Shaping a nanobody against a bacterial cupin domain

The target is an (S)-ureidoglycine aminohydrolase cupin domain-containing protein from Gammaproteobacteria, possibly just one domain of it. The site combines strands and loops, mixing hydrophobic and charged side chains.

Target sequence: MNQKLTVFRELDIQPVRDLPFFEEVLEGTPHTLTSKYYHDEQQGRISGEWEASVGAWRIDYKVWEFCHVLGGRCVIELEGCAPVTLAAGDTFIIEPGAKGKWTVLEDMKKNFVILLPAS

Starting nanobody: QVQLVESGGGLVQAGGSLRLSCAASGIDVSLNIMAWYRQDPGKQRALVARISSSGRTLYDDSVKGRFTISRDNAKNTVHLQMNSLKPEDTAVYYCNARWSGISLQYWGQGTQVTVSS

Here is the predicted structure of the unmutated complex.
Amino acid sequence: MNQKLTVFRELDIQPVRDLPFFEEVLEGTPHTLTSKYYHDEQQGRISGEWEASVGAWRIDYKVWEFCHVLGGRCVIELEGCAPVTLAAGDTFIIEPGAKGKWTVLEDMKKNFVILLPAS
Amino acid sequence: QVQLVESGGGLVQAGGSLRLSCAASGIDVSLNIMAWYRQDPGKQRALVARISSSGRTLYDDSVKGRFTISRDNAKNTVHLQMNSLKPEDTAVYYCNARWSGISLQYWGQGTQVTVSS
Repeated sequence: MNQKLTVFRELDIQPVRDLPFFEEVLEGTPHTLTSKYYHDEQQGRISGEWEASVGAWRIDYKVWEFCHVLGGRCVIELEGCAPVTLAAGDTFIIEPGAKGKWTVLEDMKKNFVILLPAS
Repeated sequence: QVQLVESGGGLVQAGGSLRLSCAASGIDVSLNIMAWYRQDPGKQRALVARISSSGRTLYDDSVKGRFTISRDNAKNTVHLQMNSLKPEDTAVYYCNARWSGISLQYWGQGTQVTVSS
């Protein structure tokens, strides 16, 4: 299918609950829900919505990601860097090679765009 | 397109060993969480062993000390060394690849392991 416009609200997809952070969980018992509304497998581009409950986990990014916080609050602390608090309305980019800690202070929701590395 | 192809399954006597291999194409095993799952008839797939992109491993309690997951980045393969096999280890074993932090994963078609008493 070669669609040129994808409108997320018109899609009926089931969010996927993901617990892979369990072994890297640093605080609490967080979980995530991901609604993957757009996935161009050929170009490695993914977009959708993501939710996370309160907790903290280790991050080791292998992808490029743009995030737009829709609700809640988190702190991202990369190794060697000062922690950054992010809340509803904030936008940010995480690049491959980023390592650190993601702490969710209030159940959060974000839109995202992920670019997978070229294979 | 991503493909995961398992091999190395078969019939073995209890106490024996098998080495499962998973050859990946279209995805870089060094950037992914790689795992082996097992499936018994009528049940959901269950995690057996997992290795993160940084090399951290996790094993189901029933296989600790007997199974070892490993990754060969140069050959883009993942292995499961299965020692001291028991009849209870009989199942179809699946290779799984997952990107950390996002809901994107891939499955192989599975390989049968049968352990006779």

All structures and outcomes here are computed predictions, and real binding may differ. Numbering runs sequentially along each chain, without an antibody scheme. Each trial makes substitutions in the binder and is compared with the parent sequence, the best design so far.

In the first trial, W99F+I102V shrinks two CDR3 residues: W99 rests on target K62, V63, L116 and P117, and I102 on target I114. Is this a worse binder than the parent sequence? Yes, it is predicted to bind far worse, with no reliable pose. Smaller side chains may cover this largely hydrophobic patch poorly, though either substitution could be responsible.

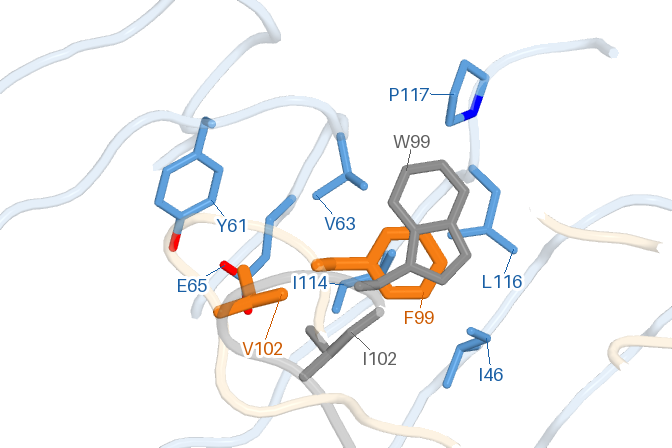
W99F+I102V near target V63, I114, L116 and P117, with old side chains gray, new ones orange and target residues blue. The close-ups each come from a single predicted structure, whose polar contacts are dashed; a bond that most other predictions lack is treated as absent in the text.

I102M+L104H replaces the residues lying against target I114 and I46, respectively. Would it tighten or loosen the grip? The prediction is a much looser grip, without a settled pose. Polar histidine may be a poor substitute for leucine against an isoleucine, but methionine's part cannot be separated out.

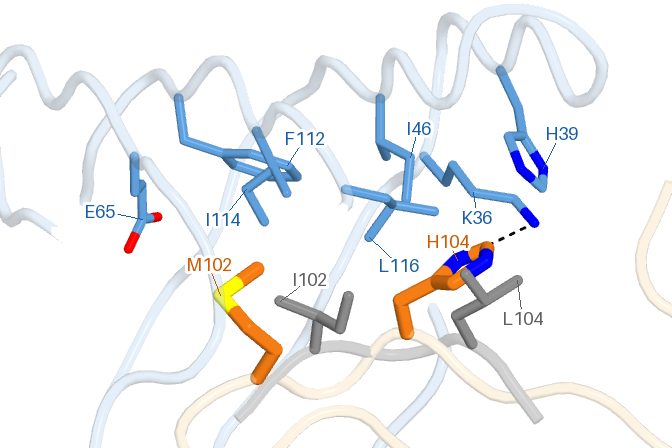
I102M+L104H near target H39, I46 and I114.

S54N+G101A changes a CDR2 serine that grazes target D60 and a CDR3 glycine with no steady contact. How should it rank against the parent sequence? Below it, in predicted binding. N54 only brushes target E23, while A101 packs against target I59 and Y61. The added contact does not explain the decline.

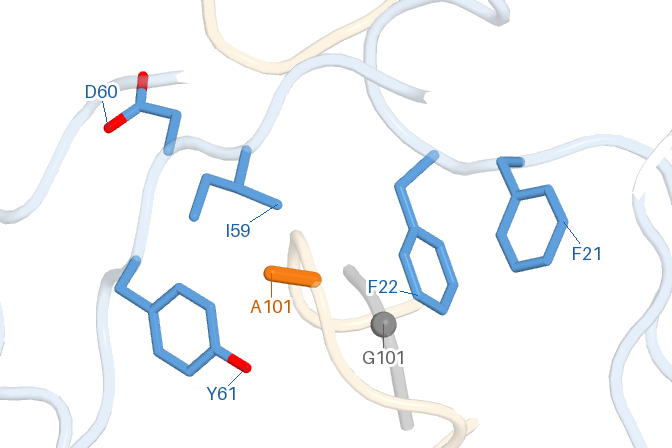
G101A near target I59, D60 and Y61.

S52V+R56I alters CDR2, where S52 has no steady partner and R56 just reaches target E24. Does the variant gain or lose affinity? It is predicted to lose affinity, and its placement is uncertain. Two hydrocarbon side chains probably offer little to the target's acidic E23 and E24.

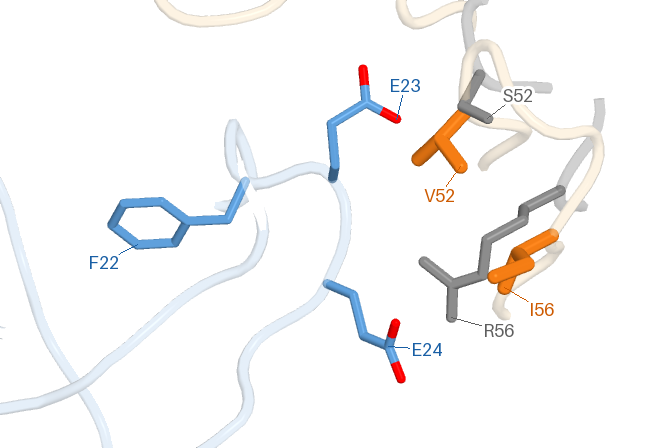
S52V+R56I near target F22, E23 and E24.

R56Y+I102K replaces that same arginine by target E24 and the isoleucine on target I114. What becomes of binding? It is expected to be severely impaired, and no dependable pose emerges. Burying lysine's charge on a hydrophobic surface could be costly, as could removing a positive charge near a glutamate.

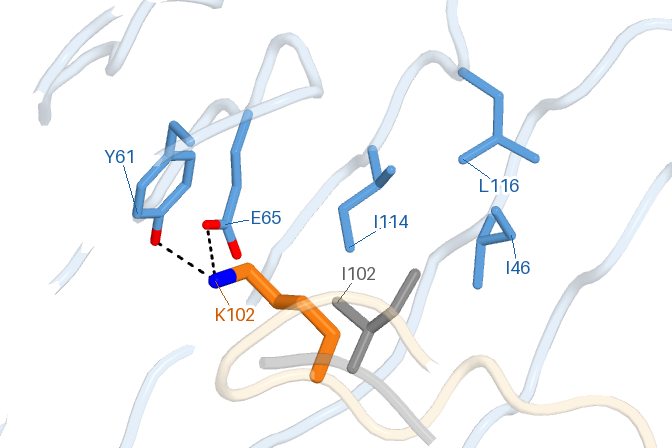
I102K near target I46, I114 and L116.

G101A+Y106L changes two CDR3 residues, neither in steady contact with the target. Is the result a worse binder? Yes, far worse in the prediction, with no convincing pose. No lost contact accounts for this, so the pair may disturb the shape of the loop.

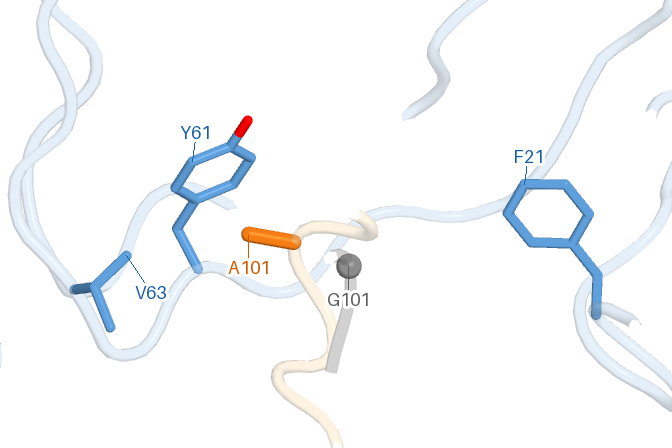
G101A near target F21, Y61 and V63.

R98Y+S103Q replaces an arginine salt-bridged to target D18 and a serine lying on target T34. Does the grip tighten or loosen? It is predicted to loosen greatly, leaving the pose unresolved. Tyrosine cannot keep the salt bridge, and glutamine may be too long for its spot, but neither is tested alone.

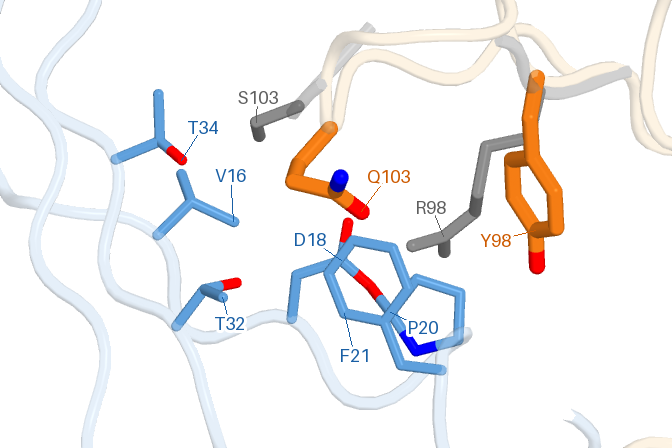
R98Y+S103Q near target D18, F21 and T34, with the variant laid onto the parent's pose.

R50A+S54W changes the CDR2 arginine that pairs with target E23 and the serine at the edge of target D60. Where does this variant rank? Its modelled binding falls below the parent's. A50 scarcely reaches target F21, W54 leans on target R58, and binder R56 and S100 pick up target E23 and E24, respectively. These gains apparently fail to make up for the missing arginine.

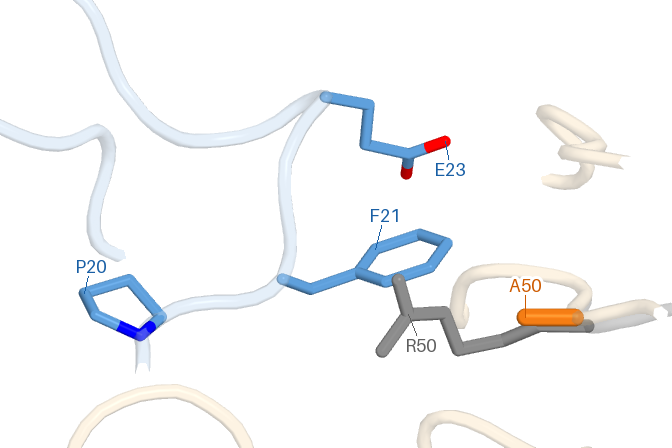
R50A near target P20, F21 and E23.

R98F+S103V returns to the residues facing target D18 and T34. Is affinity gained or lost? It is lost, according to the prediction. F98 packs on target L19 and F21, and V103 on target D18 and T34, while binder S52 hydrogen-bonds to target E23 and binder R56 pairs with target E24. Giving D18 a hydrophobic neighbour in place of its charged partner may outweigh these additions.

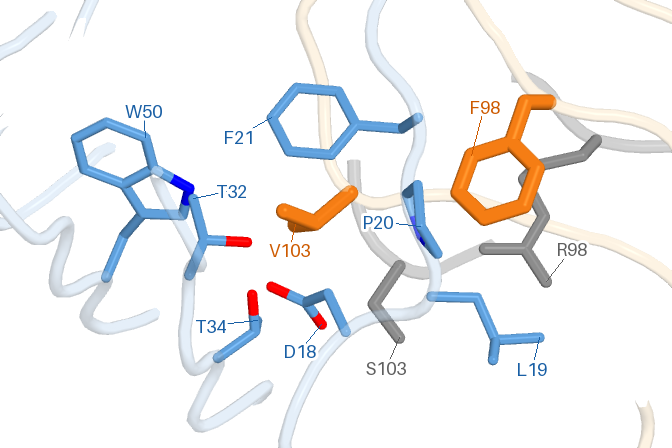
R98F+S103V near target D18, L19, F21 and T34.

S53T+S103P changes a serine skimming target D60 and K62, along with the serine on target T34. How is binding affected? It is predicted to be about unchanged, so the parent sequence stays. T53 hydrogen-bonds to target E23 and D60 and packs on target K62, while P103 keeps the T34 contact. Binder L31, I33 and R56 also gain contacts. Both substitutions seem tolerated, though the richer interface brings no clear benefit.

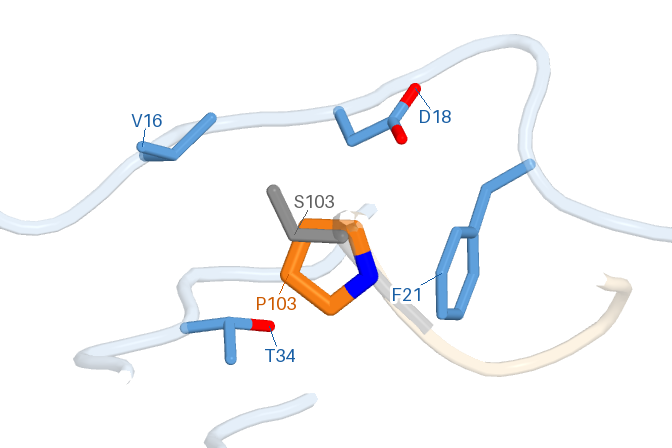
S103P near target V16, D18, F21 and T34.

R50P+S54R again replaces the arginine paired with target E23 and the serine near target D60. Does it make a worse binder? Yes, predicted binding is weaker. Binder P50 and I33 meet target F22, and R54 forms a salt bridge with target E24 but sits close to target R58. Repulsion between those arginines, loss of the original salt bridge or backbone strain from proline could each contribute.

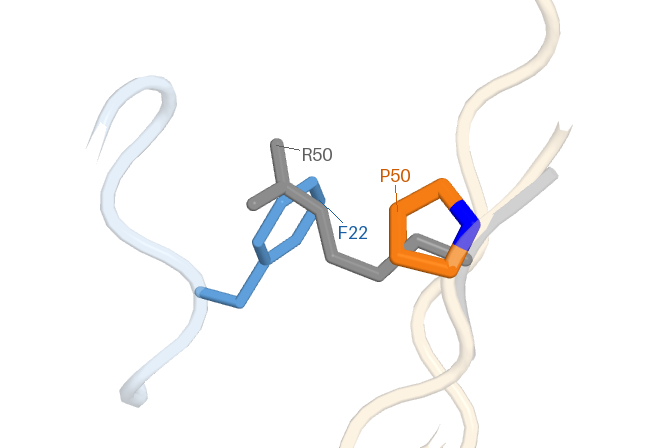
R50P near target F22, with the old binder laid onto the new pose.

S52T+G101Q changes a residue each in CDR2 and CDR3, both without steady contacts. Would the grip be tighter or looser? Tighter, the prediction says, and this becomes the parent sequence. T52 packs against target E23 and hydrogen-bonds to it. Q101 bonds to the backbone of target D60 and lies on target Y61 and V63. The pose shifts, with binder S53 and S54 also bonding to E23 and binder R56 resting on target E24. Unlike the valine and alanine tried earlier, these side chains offer hydrogen bonds as well as packing, which plausibly anchors both loops.

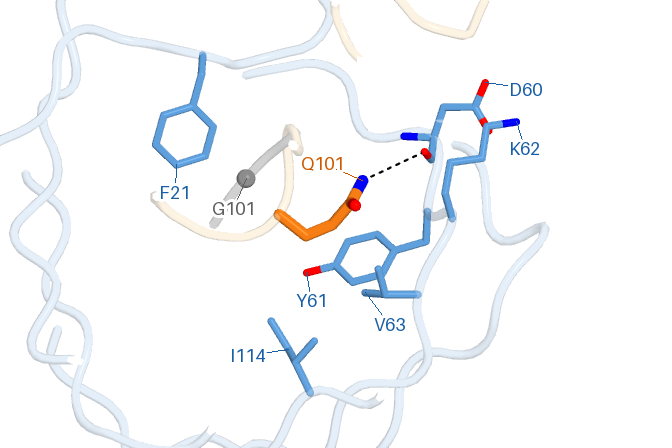
G101Q near target D60, Y61, K62 and V63.

S30L+S53T+S54R+L104F changes a CDR1 serine grazing target K62, both serines bonded to target E23, and the leucine now on target H39. How does it rank against the new parent? Far below in predicted binding, with no trustworthy pose. Arginine at binder position 54 may again be unwelcome near the target's positive charges, or phenylalanine too bulky, but the combination hides the cause.

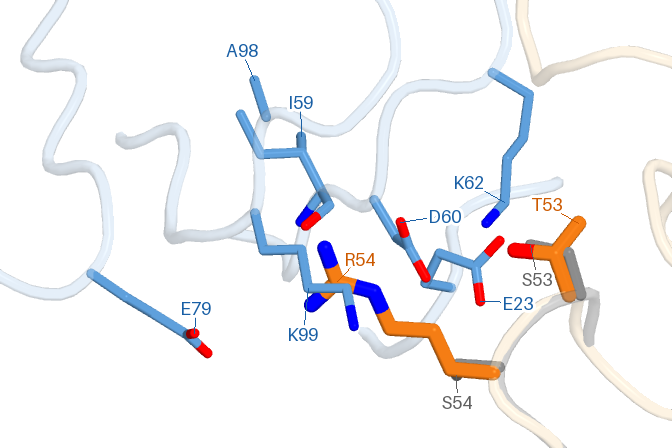
S53T+S54R near target E23, D60, K62 and K99, with the variant laid onto the parent's pose.

S53T+S54M changes only the two serines bonded to target E23. Does affinity rise or fall? It is predicted to rise, and both substitutions join the parent sequence. Each residue bonds to E23 through the backbone. T53 also hydrogen-bonds to target E23 and D60 and packs on target K62, while M54 lies across target E23, R58 and D60. Flexible, uncharged methionine probably fits along these charged side chains without repelling any, though threonine may share the credit.

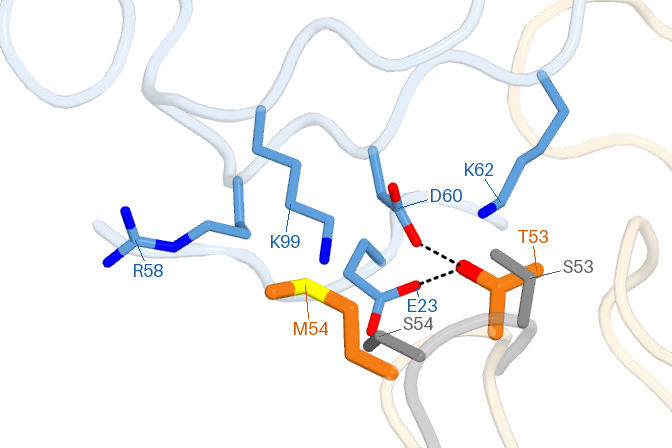
S53T+S54M near target E23, R58, D60 and K62.

M54Y+G55K replaces that methionine on target E23, R58 and D60, plus a glycine that just meets E23. What happens to binding? It is expected to be impaired. Y54 keeps the backbone bond, packs on target R58, D60 and K99 and hydrogen-bonds to target E79, but no longer packs on E23. K55 finds no steady partner. The rigid ring may fit less well, or the CDR2 turn may need glycine's flexibility.

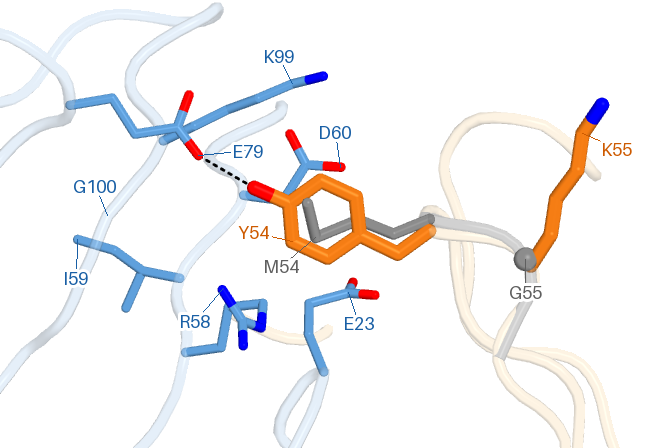
M54Y+G55K near target E23, R58, D60, E79 and K99.

R98T+I102V+S103P+Q105E reworks CDR3. In the parent sequence, R98 only grazes target F21, I102 packs on target K36, I46, F112 and I114, S103 hydrogen-bonds to target D18 and K36, and Q105 has no steady contact. Is this a worse binder? No, it is predicted to bind better, and all the substitutions are kept. T98 packs on target F21, V102 on target I46 and I114, P103 on target V16, L19, P20 and T34, and E105 on target L19. Binder I33 and R50 also settle on F21, and binder R56 is no longer close to the like charge of target R58.

The gain plausibly comes from fitting the target's hydrophobic loop, though no single substitution can be credited. Context seems to matter: R98 had already lost its salt bridge, and I102V and S103P each appeared earlier in variants that brought no improvement.

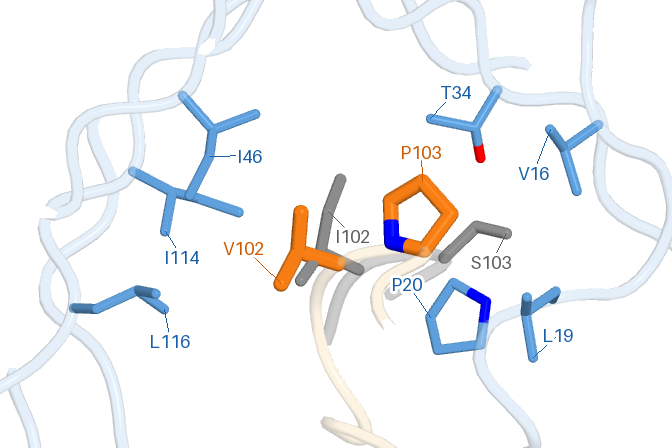
I102V+S103P near target V16, L19, P20, T34, I46 and I114.

The best design overall is S52T+S53T+S54M+R98T+G101Q+I102V+S103P+Q105E. It has a confidently modelled interface and is predicted to bind far better than the starting nanobody.

Its sequence: QVQLVESGGGLVQAGGSLRLSCAASGIDVSLNIMAWYRQDPGKQRALVARITTMGRTLYDDSVKGRFTISRDNAKNTVHLQMNSLKPEDTAVYYCNATWSQVPLEYWGQGTQVTVSS

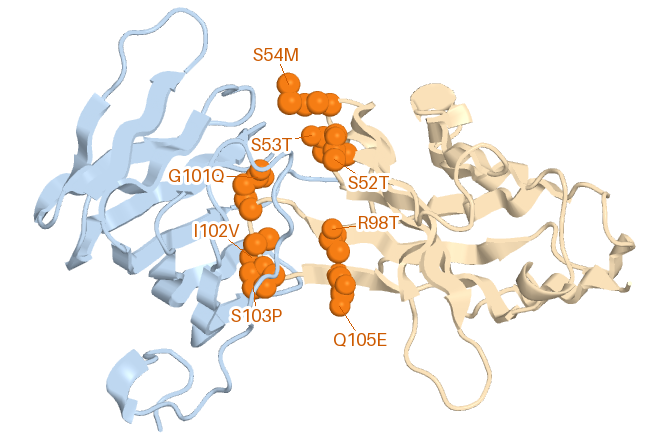
The whole final complex, with the target pale blue, the binder pale orange and side chains that differ from the start as orange spheres.

The predictions favor a binder that serves both the acidic and the hydrophobic parts of this site. Target E23 and D60 suit small hydrogen-bonding side chains, here threonines at binder positions 52 and 53. Binder M54 supplies flexible, neutral bulk over target R58 and D60, and binder R56 pairs with target E24. Glutamine at binder position 101 both reaches the backbone of target D60 and K62 and packs on target Y61 and V63.

For the hydrophobic surface, they favor binder W99 over target V63, L116 and P117, a branched aliphatic residue at 102 against target I46 and I114, and binder L104 against target H39. Compact binder T98 and P103 fit the target stretch from V16 to F21, with binder I33 and R50 also resting on F21.

The predictions caution against replacing binder R50, R56, W99 or L104, and against aromatics at binder position 54 or 98, arginine at 54 and lysine at 102. Each of these was tried alongside other substitutions, so the blame remains uncertain. Extra contacts alone are a poor guide, since several variants gained them and were still predicted to bind worse.